Student: The target is the AbaA-like regulatory protein from Streptomyces, possibly just one domain of it.
Target: MAYTIDRYPPEEPSRLGAMTLHPVAESVPRARRWFRKFITPYHPACALDDCELMISELVTNAILYGRSEGDWVVRVEWFREKNSLRVDVHNPGFPAAIRMRHPSANEAHGRGLLLIDAIADSWRSGPSPFGGTVVSFVVDDAWSA
Starting design, a 92-residue minibinder: MEEEEESELIFEQVRKLKEDGKNATLVLRIYEESEDENTYRAEIELYYGGSDEPQLKLEMDFTDDSESADDAIARFVERFLELLESDDDDDD

Predicted starting complex, target first:
């Protein structure tokens, strides 16, 4: 049953949910599954398979390049911004952060990053308030209105 | 570092479930955030492989205008259980 998104304070981006994941390969399918379970009650109009694929790519990159000494986690948050969905993937590892550059059309090196650039309406990376780097992607028209 | 009123734990439930055929333990906790606004926070922890630390934690805020916290909890839990069961892997 659809729920009261309208009862949520709408003036600022509303965080719909968040998860933290142990940095193991099994966390990739877990992130996809639980994201789908959490977002489905909001009746998204966007292609969830595409969102899950982008989440998988970003979480995989975080696990591969975010390793740090001691215990650490990957953090994923998702927000409703009016009719858009924003997903933030935080990598709290060393500042040698994953760089998401616009791959040249001739670079096979960045095929995973090319996927995000091809699917998302926009994306960015920068310093994370949780330490390390955040990568964010936005899907417009994520809800039917 | 907690600044204001502490959230109060008002419900905790432990469930065993299977994920991809493997055993997992799920812990659901519901906290009351604001008595006046009927605002709550749900936290879910998932433990795999006998780990003593959760390998996935989820959180969300929700509002419920029920007359009591017990009713709000019951409604959330019912929807949460439906969510756990509604994989739509059924063939049609």
């Amino acid at each position: 049953m659809a729920y009261t998104i309208d009862r949520y304070p709408p003036e600022e981006p509303s965080r719909l949910g968040a998860m933290t994941l142990h940095p193991v390969a099994e966390s990739v399918p877990r992130a996809r599954r639980w994201f789908r379970k959490f977002i489905t009650p909001y009746h998204p109009a966007c292609a969830l398979d595409d969102c899950e694929l982008m989440i998988s790519e970003l979480v995989t990159n975080a696990i591969l390049y975010g390793r740090s000494e001691g215990d650490w986690v990957v953090r994923v948050e998702w927000f409703r911004e009016k009719n858009s969905l924003r997903v933030d993937v935080h990598n709290p590892g060393f500042p040698a952060a994953i760089r998401m550059r616009h791959p040249s059309a001739n670079e096979a090196h960045g095929r995973g990053l090319l996927l995000i650039d091809a699917i998302a309406d926009s994306w960015r990376s920068g310093p994370s308030p949780f330490g390390g780097t955040v990568v964010s992607f936005v899907v417009d028209d994520a809800w039917s209105a | 570092m907690e600044e204001e009123e502490e959230s109060e734990l008002i419900f905790e439930q432990v469930r065993k479930l299977k994920e991809d055929g493997k055993n997992a333990t799920l812990v659901l906790r519901i906290y009351e955030e604001s008595e006046d606004e009927n605002t709550y926070r749900a936290e879910i922890e998932l433990y795999y492989g006998g780990s003593d630390e959760p390998q996935l934690k989820l959180e969300m805020d929700f509002t419920d205008d029920s007359e009591s916290a017990d009713d709000a909890i019951a409604r959330f839990v019912e929807r949460f259980l439906e969510l756990l069961e509604s994989d739509d892997d059924d063939d049609d």
What does the site look like?

Tutor: It combines a target strand, R15 to L21, with a helical stretch, R30 to Y42. The surface is rich in positive charge (R15, R30, R33, K37, R75) but also offers the greasy faces of W34 and F38. The binder lays its own strand, around Q55 to E59, along the target strand, while its first strand and its helix reach the target's helical stretch. Everything here is computed: the structures are predicted, and each verdict rests on a model's interface score, with no laboratory assay behind it. Mutations join the working design only when predicted affinity increases.

Student: Trial 1 combines D20Y, L26Y and R79E. What did the old residues do, and what happens?

Tutor: Binder D20, in a loop, forms a salt bridge with target R33. L26, on a strand, only grazes target W34, and R79, on the helix, packs against target Y3 and hydrogen-bonds to it. Predicted affinity decreases, so the working design is unchanged. The model no longer settles on a clear placement, so no new contacts can be read. Tyrosine cannot replace D20's charge, but the trial doesn't show which mutation matters.

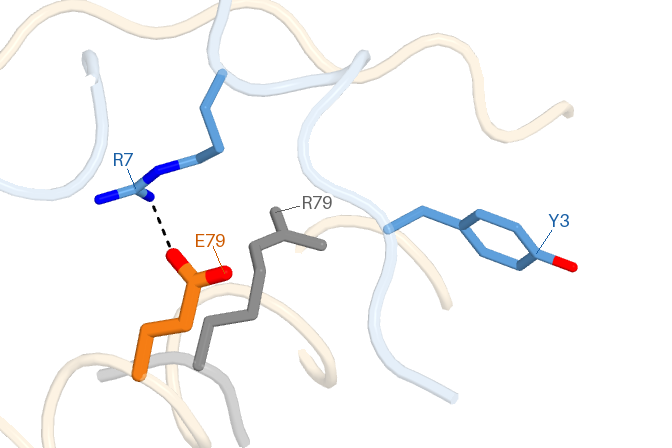
Binder mutation R79E, with target residues Y3 and R7; the old side chain is gray, the new one orange and the target's residues blue. These views use one predicted model apiece and draw its polar contacts as dashes; the discussion ignores those that don't recur across predictions.

Student: Trial 2 makes K57L, R79K and L84I.

Tutor: K57 sits mid-strand, where its backbone pairs with that of target T20. R79 touches Y3 as before, and L84, on the helix, packs against target W34. Predicted affinity holds level, and the mutations are not kept. L57 keeps the backbone pairing, I84 still packs on W34, and K79 loses its steady contact. Probably little changes because the pairing at 57 doesn't depend on the side chain's charge.

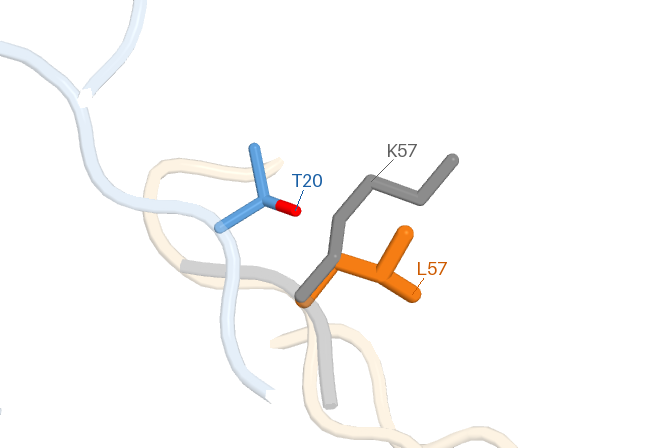
Binder mutation K57L beside target residue T20.

Student: Trial 3 is E19Q, E53L and E59Q.

Tutor: E19, on the first strand, has a salt bridge with target R33 and a hydrogen bond to W34. E59, on the pairing strand, forms salt bridges with target R15 and R75 and packs on A18, while E53 has no steady contact. Predicted affinity decreases sharply, and the working design stands. The new interface is too uncertain to read. Two acids facing arginines become neutral at once, which is a likely cause, though their shares can't be separated.

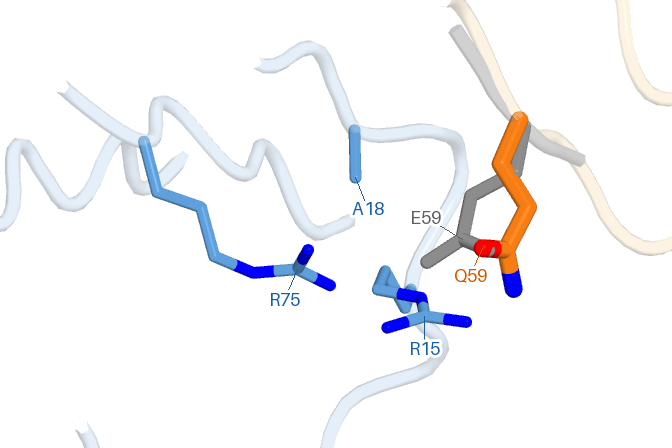
Binder mutation E59Q, with target residues R15, A18 and R75.

Student: Next, trial 4: Q55N, K57Y and T63E.

Tutor: Q55 packs on target H22 and pairs with it backbone to backbone, K57 pairs with T20, and T63, in a loop, touches nothing steadily. Here predicted affinity decreases, and none of the three is adopted. The model gives no dependable placement. Bulky tyrosine at 57 may disturb the strand, but the contacts can't confirm that.

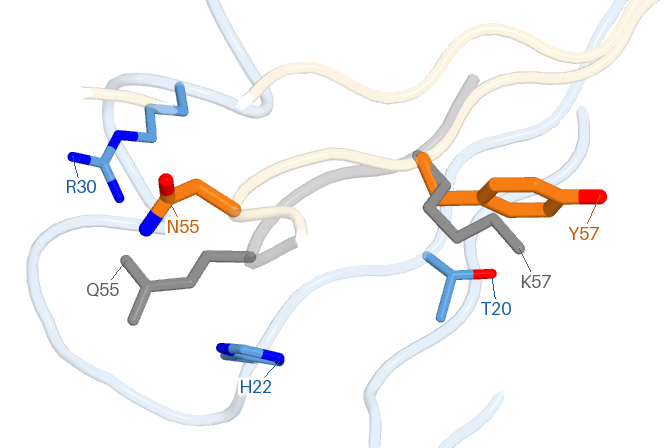
Binder mutations Q55N and K57Y, with target residues T20, H22 and R30.

Student: And trial 5, with D20Q, D61W and R79I?

Tutor: D20 and R79 have the contacts already described; D61, at the end of the pairing strand, has none. The result is no real change in predicted affinity, so the working design remains. W61 now packs on target R15, G17 and A18 and pairs with L16's backbone, and I79 packs on A2 and Y3. However, Q20 only grazes R33, and Q55 loses H22. The gains and losses plausibly cancel.

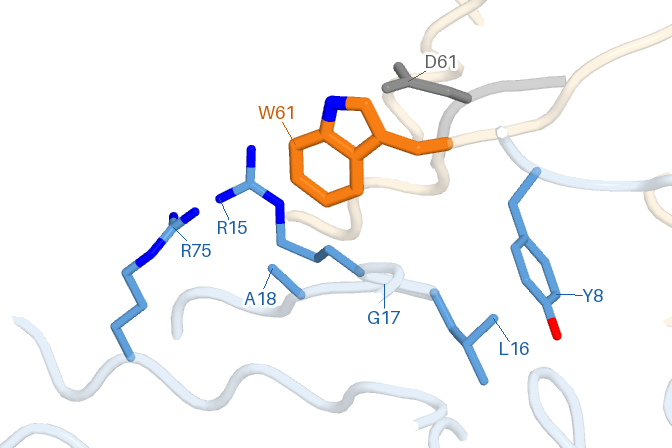
Binder mutation D61W, with target residues Y8, R15, L16, G17, A18 and R75.

Student: Trial 6 tests E19R, K57G and L83Q.

Tutor: E19 faces R33 and W34, K57 pairs with T20, and L83, on the helix, packs on target K37 and P41. Predicted affinity drops steeply, and the mutations are discarded. No trustworthy contacts remain to describe. Arginine at 19 would put positive charge near R33, a probable source of repulsion, but glycine at 57 and polar glutamine at 83 may contribute too.

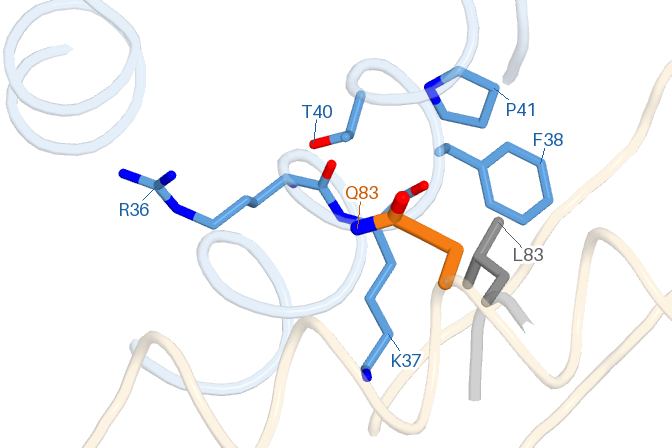
Binder mutation L83Q, laid onto the earlier design's pose, with target residues R36, K37, F38, T40 and P41.

Student: Trial 7 has E19D, T63E and L83I.

Tutor: The old E19 and L83 contacts are those just listed, and T63 has none. This time predicted affinity increases, and all three mutations enter the working design. D19 keeps the salt bridge with R33 and the hydrogen bond to W34, and now packs on W34. I83 adds F38 to K37 and P41, while E63 still touches nothing steadily. Keeping the acid at 19 and a greasy side chain at 83 likely preserves what the site needs.

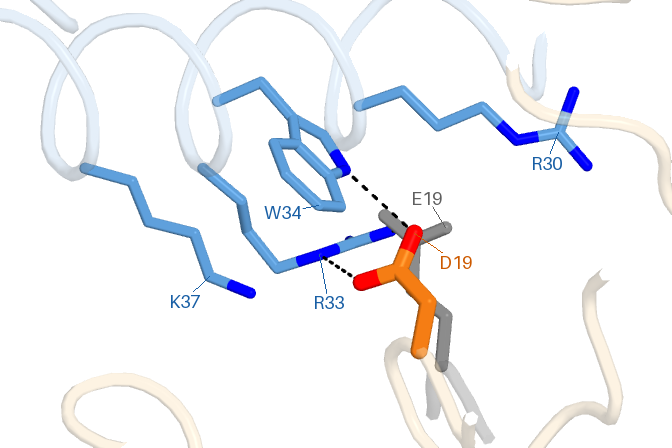
Binder mutation E19D, with target residues R30, R33, W34 and K37.

Student: From that design, trial 8 makes A42V, L56A and M60E.

Tutor: L56, on the pairing strand, packs on target M19, L21 and W34. M60, further along, packs on F38, and A42 is out of contact. Predicted affinity decreases, so the trial 7 design carries on. A56 merely grazes T20 and L21, E60 still packs on F38, and V42 remains idle. The small alanine probably leaves W34 and its greasy neighbors uncovered.

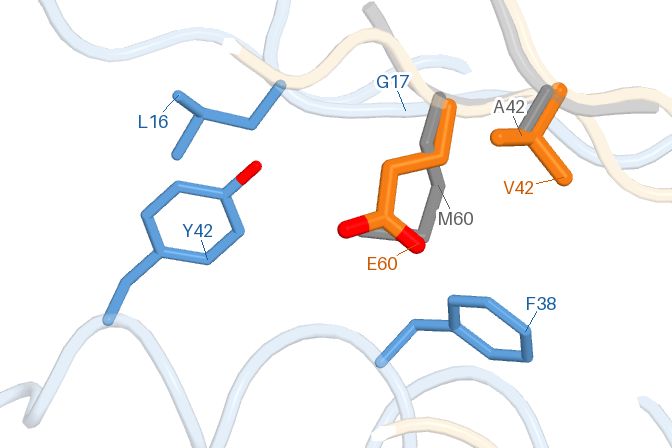
Binder mutations M60E and A42V, with target residues L16, G17, F38 and Y42.

Student: Trial 9 is D20N, Y48D and F80N.

Tutor: D20 packs on R33 and forms a salt bridge with it, Y48 packs on target R30 from a strand, and F80 packs on F38 from the helix. Predicted affinity barely moves, and the working design is retained. N20 still packs on R33. D48 gains a salt bridge with R30 but sits near target E26, a like charge, and N80 only grazes P41. Attraction and repulsion around position 48 may offset each other.

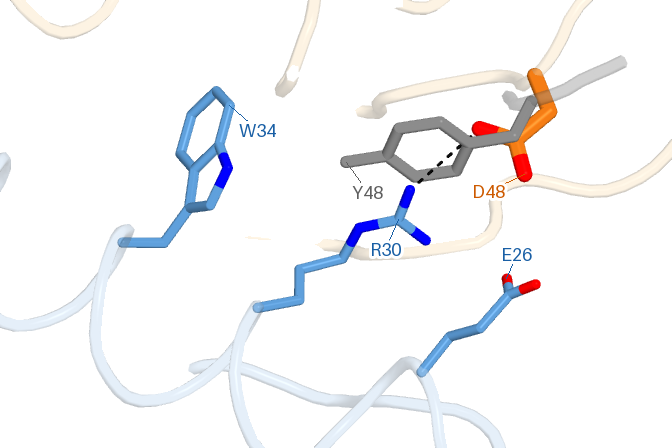
Binder mutation Y48D, with target residues E26, R30 and W34.

Student: In trial 10 the mutations are L46Y, L56Y and K57R.

Tutor: L46 packs on W34, L56 covers M19, L21 and W34, and K57 provides the backbone pairing with T20. Predicted affinity falls heavily, and nothing is carried forward. The predicted placement is too vague for contacts to be named. Two larger, more polar tyrosines replacing leucines may fit this greasy patch poorly, though K57R changes alongside them.

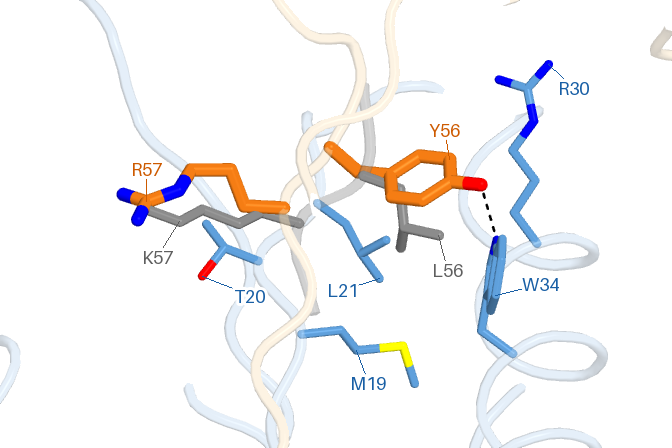
Binder mutations L56Y and K57R, with target residues M19, T20, L21, R30 and W34.

Student: What about K22T, Y48F and E53A in trial 11?

Tutor: K22, on a strand, sits near target R30 with the same charge. Y48 packs on R30, and E53 grazes H22. Predicted affinity stays put, and so does the working design. F48 keeps the packing on R30, while T22 and A53 have no steady contacts. Phenylalanine retains the aromatic ring, which probably explains why position 48 looks undisturbed.

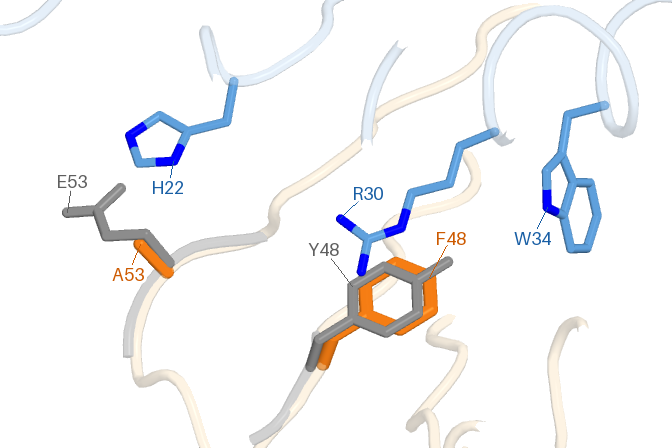
Binder mutations Y48F and E53A, with target residues H22, R30 and W34.

Student: Trial 12 takes E59D, F80M and I83L.

Tutor: E59 bridges to R15 and R75, F80 packs on F38, and I83 packs on K37, F38 and P41. Predicted affinity decreases, leaving the working design in place. D59 keeps R15 but loses R75, L83 loses F38, and M80 still packs on F38. The shorter acid probably can't serve both arginines, but I83L may share the blame.

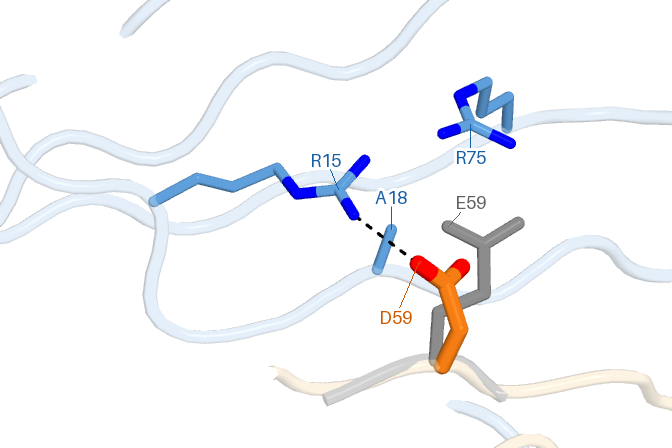
Binder mutation E59D, with target residues R15, A18 and R75.

Student: Then trial 13, D19S, K57G and L58F.

Tutor: D19 holds R33 and W34, K57 pairs with T20, and L58, on the same strand, packs on M19, W34 and F38. The outcome is a large decrease in predicted affinity, and the mutations are dropped. The new contacts can't be read with any confidence. Serine removes the charge that faced R33, a likely factor, but the other two mutations can't be excluded.

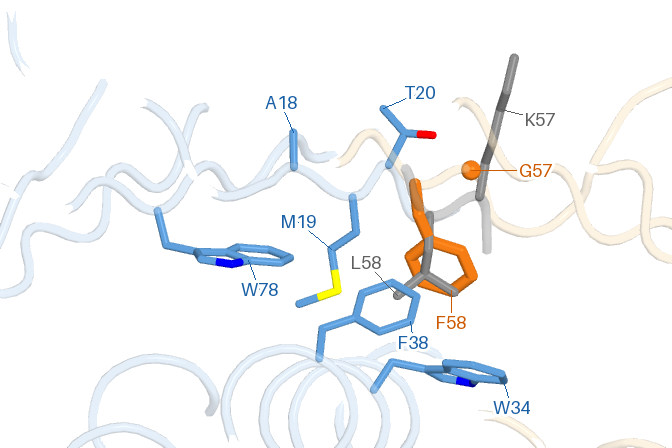
Binder mutations L58F and K57G, with target residues A18, M19, T20, W34, F38 and W78.

Student: Trial 14 combines K22E, E37L and Q55N.

Tutor: K22 sits near the like-charged R30, E37 is a loop residue without contacts, and Q55 pairs with H22's backbone. Predicted affinity increases, and all three mutations are adopted. E22 now forms a salt bridge with R30. N55 loses the pairing and only grazes its surroundings, L37 stays idle, and Y48 gains a hydrogen bond to W34. Turning repulsion into attraction at R30 is a plausible reason.

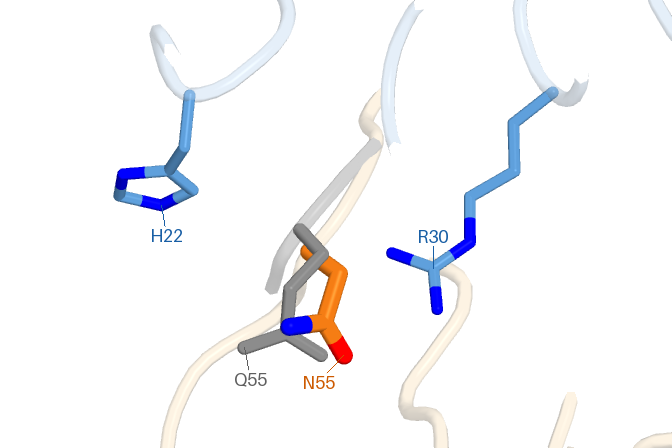
Binder mutation Q55N, with target residues H22 and R30.

Student: Trial 15 builds on that with E22N, F62A and D87N.

Tutor: E22 has its salt bridge with R30, F62 sits in a loop out of contact, and D87, near the binder's tail, only grazes K37. Predicted affinity increases greatly, and all three join the working design. N87 hydrogen-bonds to K37 and packs on it, while N22 and A62 touch nothing steadily. Elsewhere, D61 pairs with L16's backbone and packs on R15, and E63 packs on Y42. The polar asparagine seems to suit K37, but the contacts don't fully explain so large a gain.

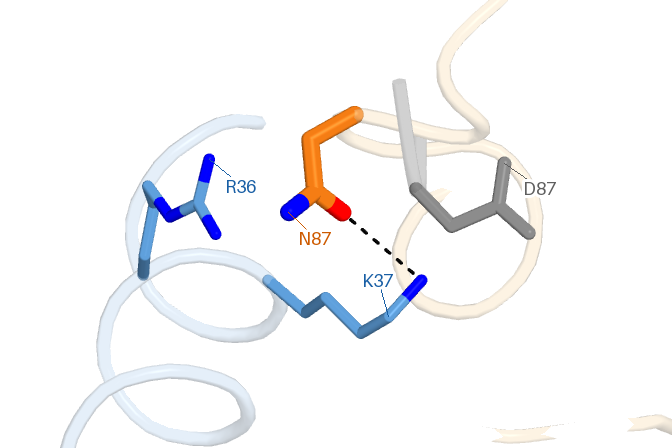
Binder mutation D87N, with target residues R36 and K37.

Student: Trial 16 is M60I, R75E and F76I.

Tutor: M60 packs on F38; the binder's R75 and F76, both on the helix, have no steady contacts. Predicted affinity decreases, so the trial 15 design stays. I60 packs on F38 and also on W78, but E63 loses Y42, R79 loses P41, and S86 loses its hydrogen bond to K37's backbone. Why those distant contacts fade isn't clear from the mutated positions.

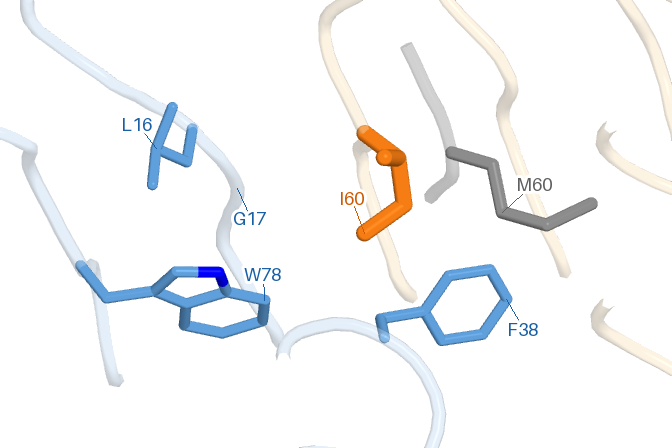
Binder mutation M60I, with target residues L16, G17, F38 and W78.

Student: Trial 17 makes K57L, R79E and N87D.

Tutor: K57 pairs with T20, R79 now packs on P41 and Y42 with a hydrogen bond to Y42, and N87 holds K37. Predicted affinity decreases sharply, and the mutations are set aside. L57 keeps its pairing, but E79 has no steady contact and D87 only grazes R36. Losing the helix and tail contacts together is the likelier cause, without showing which counts more.

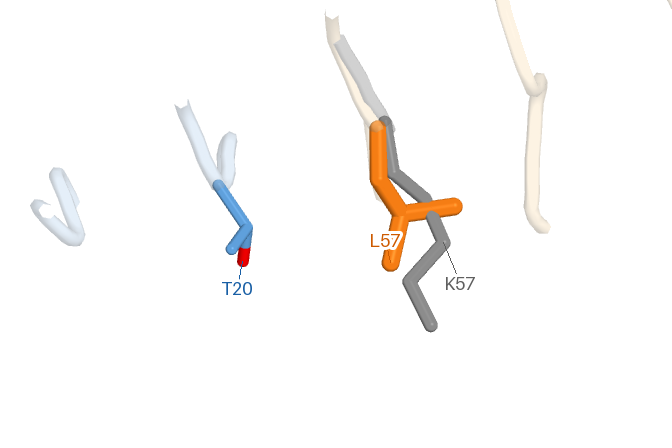
Binder mutation K57L beside target residue T20.

Student: And trial 18, with N55D, K57T and E59Q?

Tutor: N55 only grazes its neighbors, K57 pairs with T20, and E59 bridges to R15 and R75 and packs on A18. Predicted affinity is essentially unchanged, so the working design keeps its old residues. D55 gains a salt bridge with R30, T57 keeps the pairing, and Q59 hydrogen-bonds to both arginines but loses its packing on A18. The new charge at 55 may compensate for the one lost at 59.

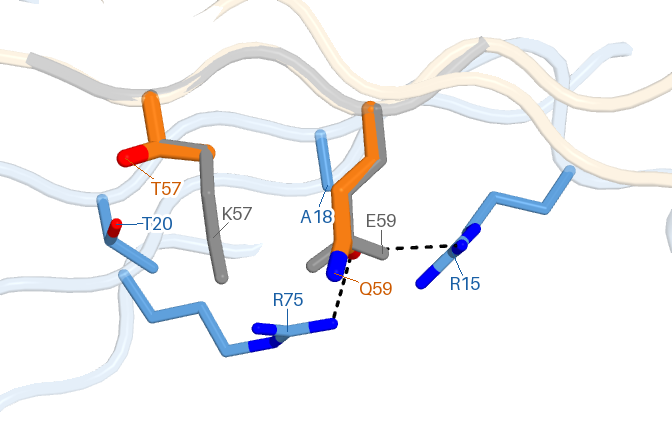
Binder mutations E59Q and K57T, with target residues R15, A18, T20 and R75.

Student: Which design comes out best overall?

Tutor: The one from trial 15, whose predicted affinity is far above the start's. It carries E19D, K22N, E37L, Q55N, F62A, T63E, L83I and D87N.
Final design: MEEEEESELIFEQVRKLKDDGNNATLVLRIYEESEDLNTYRAEIELYYGGSDEPNLKLEMDAEDDSESADDAIARFVERFLEILESNDDDDD

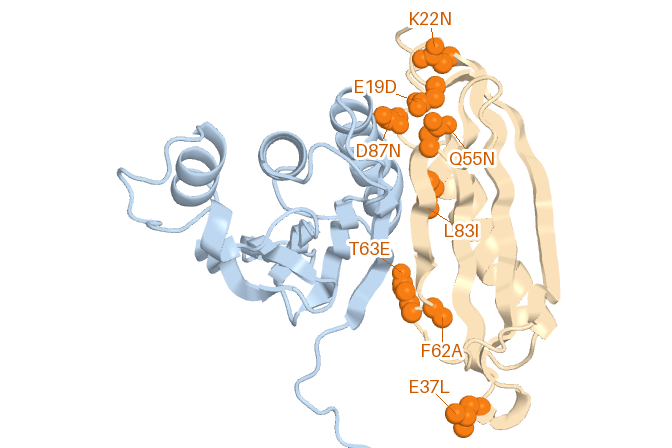
The whole final complex, with the target pale blue, the binder pale orange and the side chains that differ from the start as orange spheres.

Student: So what does this target want from a binder?

Tutor: The predictions favor an acid at 19, facing R33 and W34; glutamine, arginine and serine there all appear in sharp decreases, though never alone. At 20 an acid also meets R33, but asparagine and glutamine hold level. Along the pairing strand, 57 matters mainly for its backbone: leucine and threonine can be tolerated, while both trials with glycine fall sharply. Glutamate at 59 suits R15 and R75, yet glutamine's results are mixed, so its charge may not be essential.

Greasy side chains are favored at 46, 56 and 58, against W34 and its neighbors, and methionine at 60, against F38. Replacements at these positions all sit in trials that decline, so alanine or tyrosine at 56 looks unwise. On the helix, isoleucine at 83 looks better than leucine or glutamine, and glutamate at 79 is best avoided. Asparagine at 87 goes with the strongest design, through K37. Most of these mutations were made in company, so each lesson is a lead to test singly.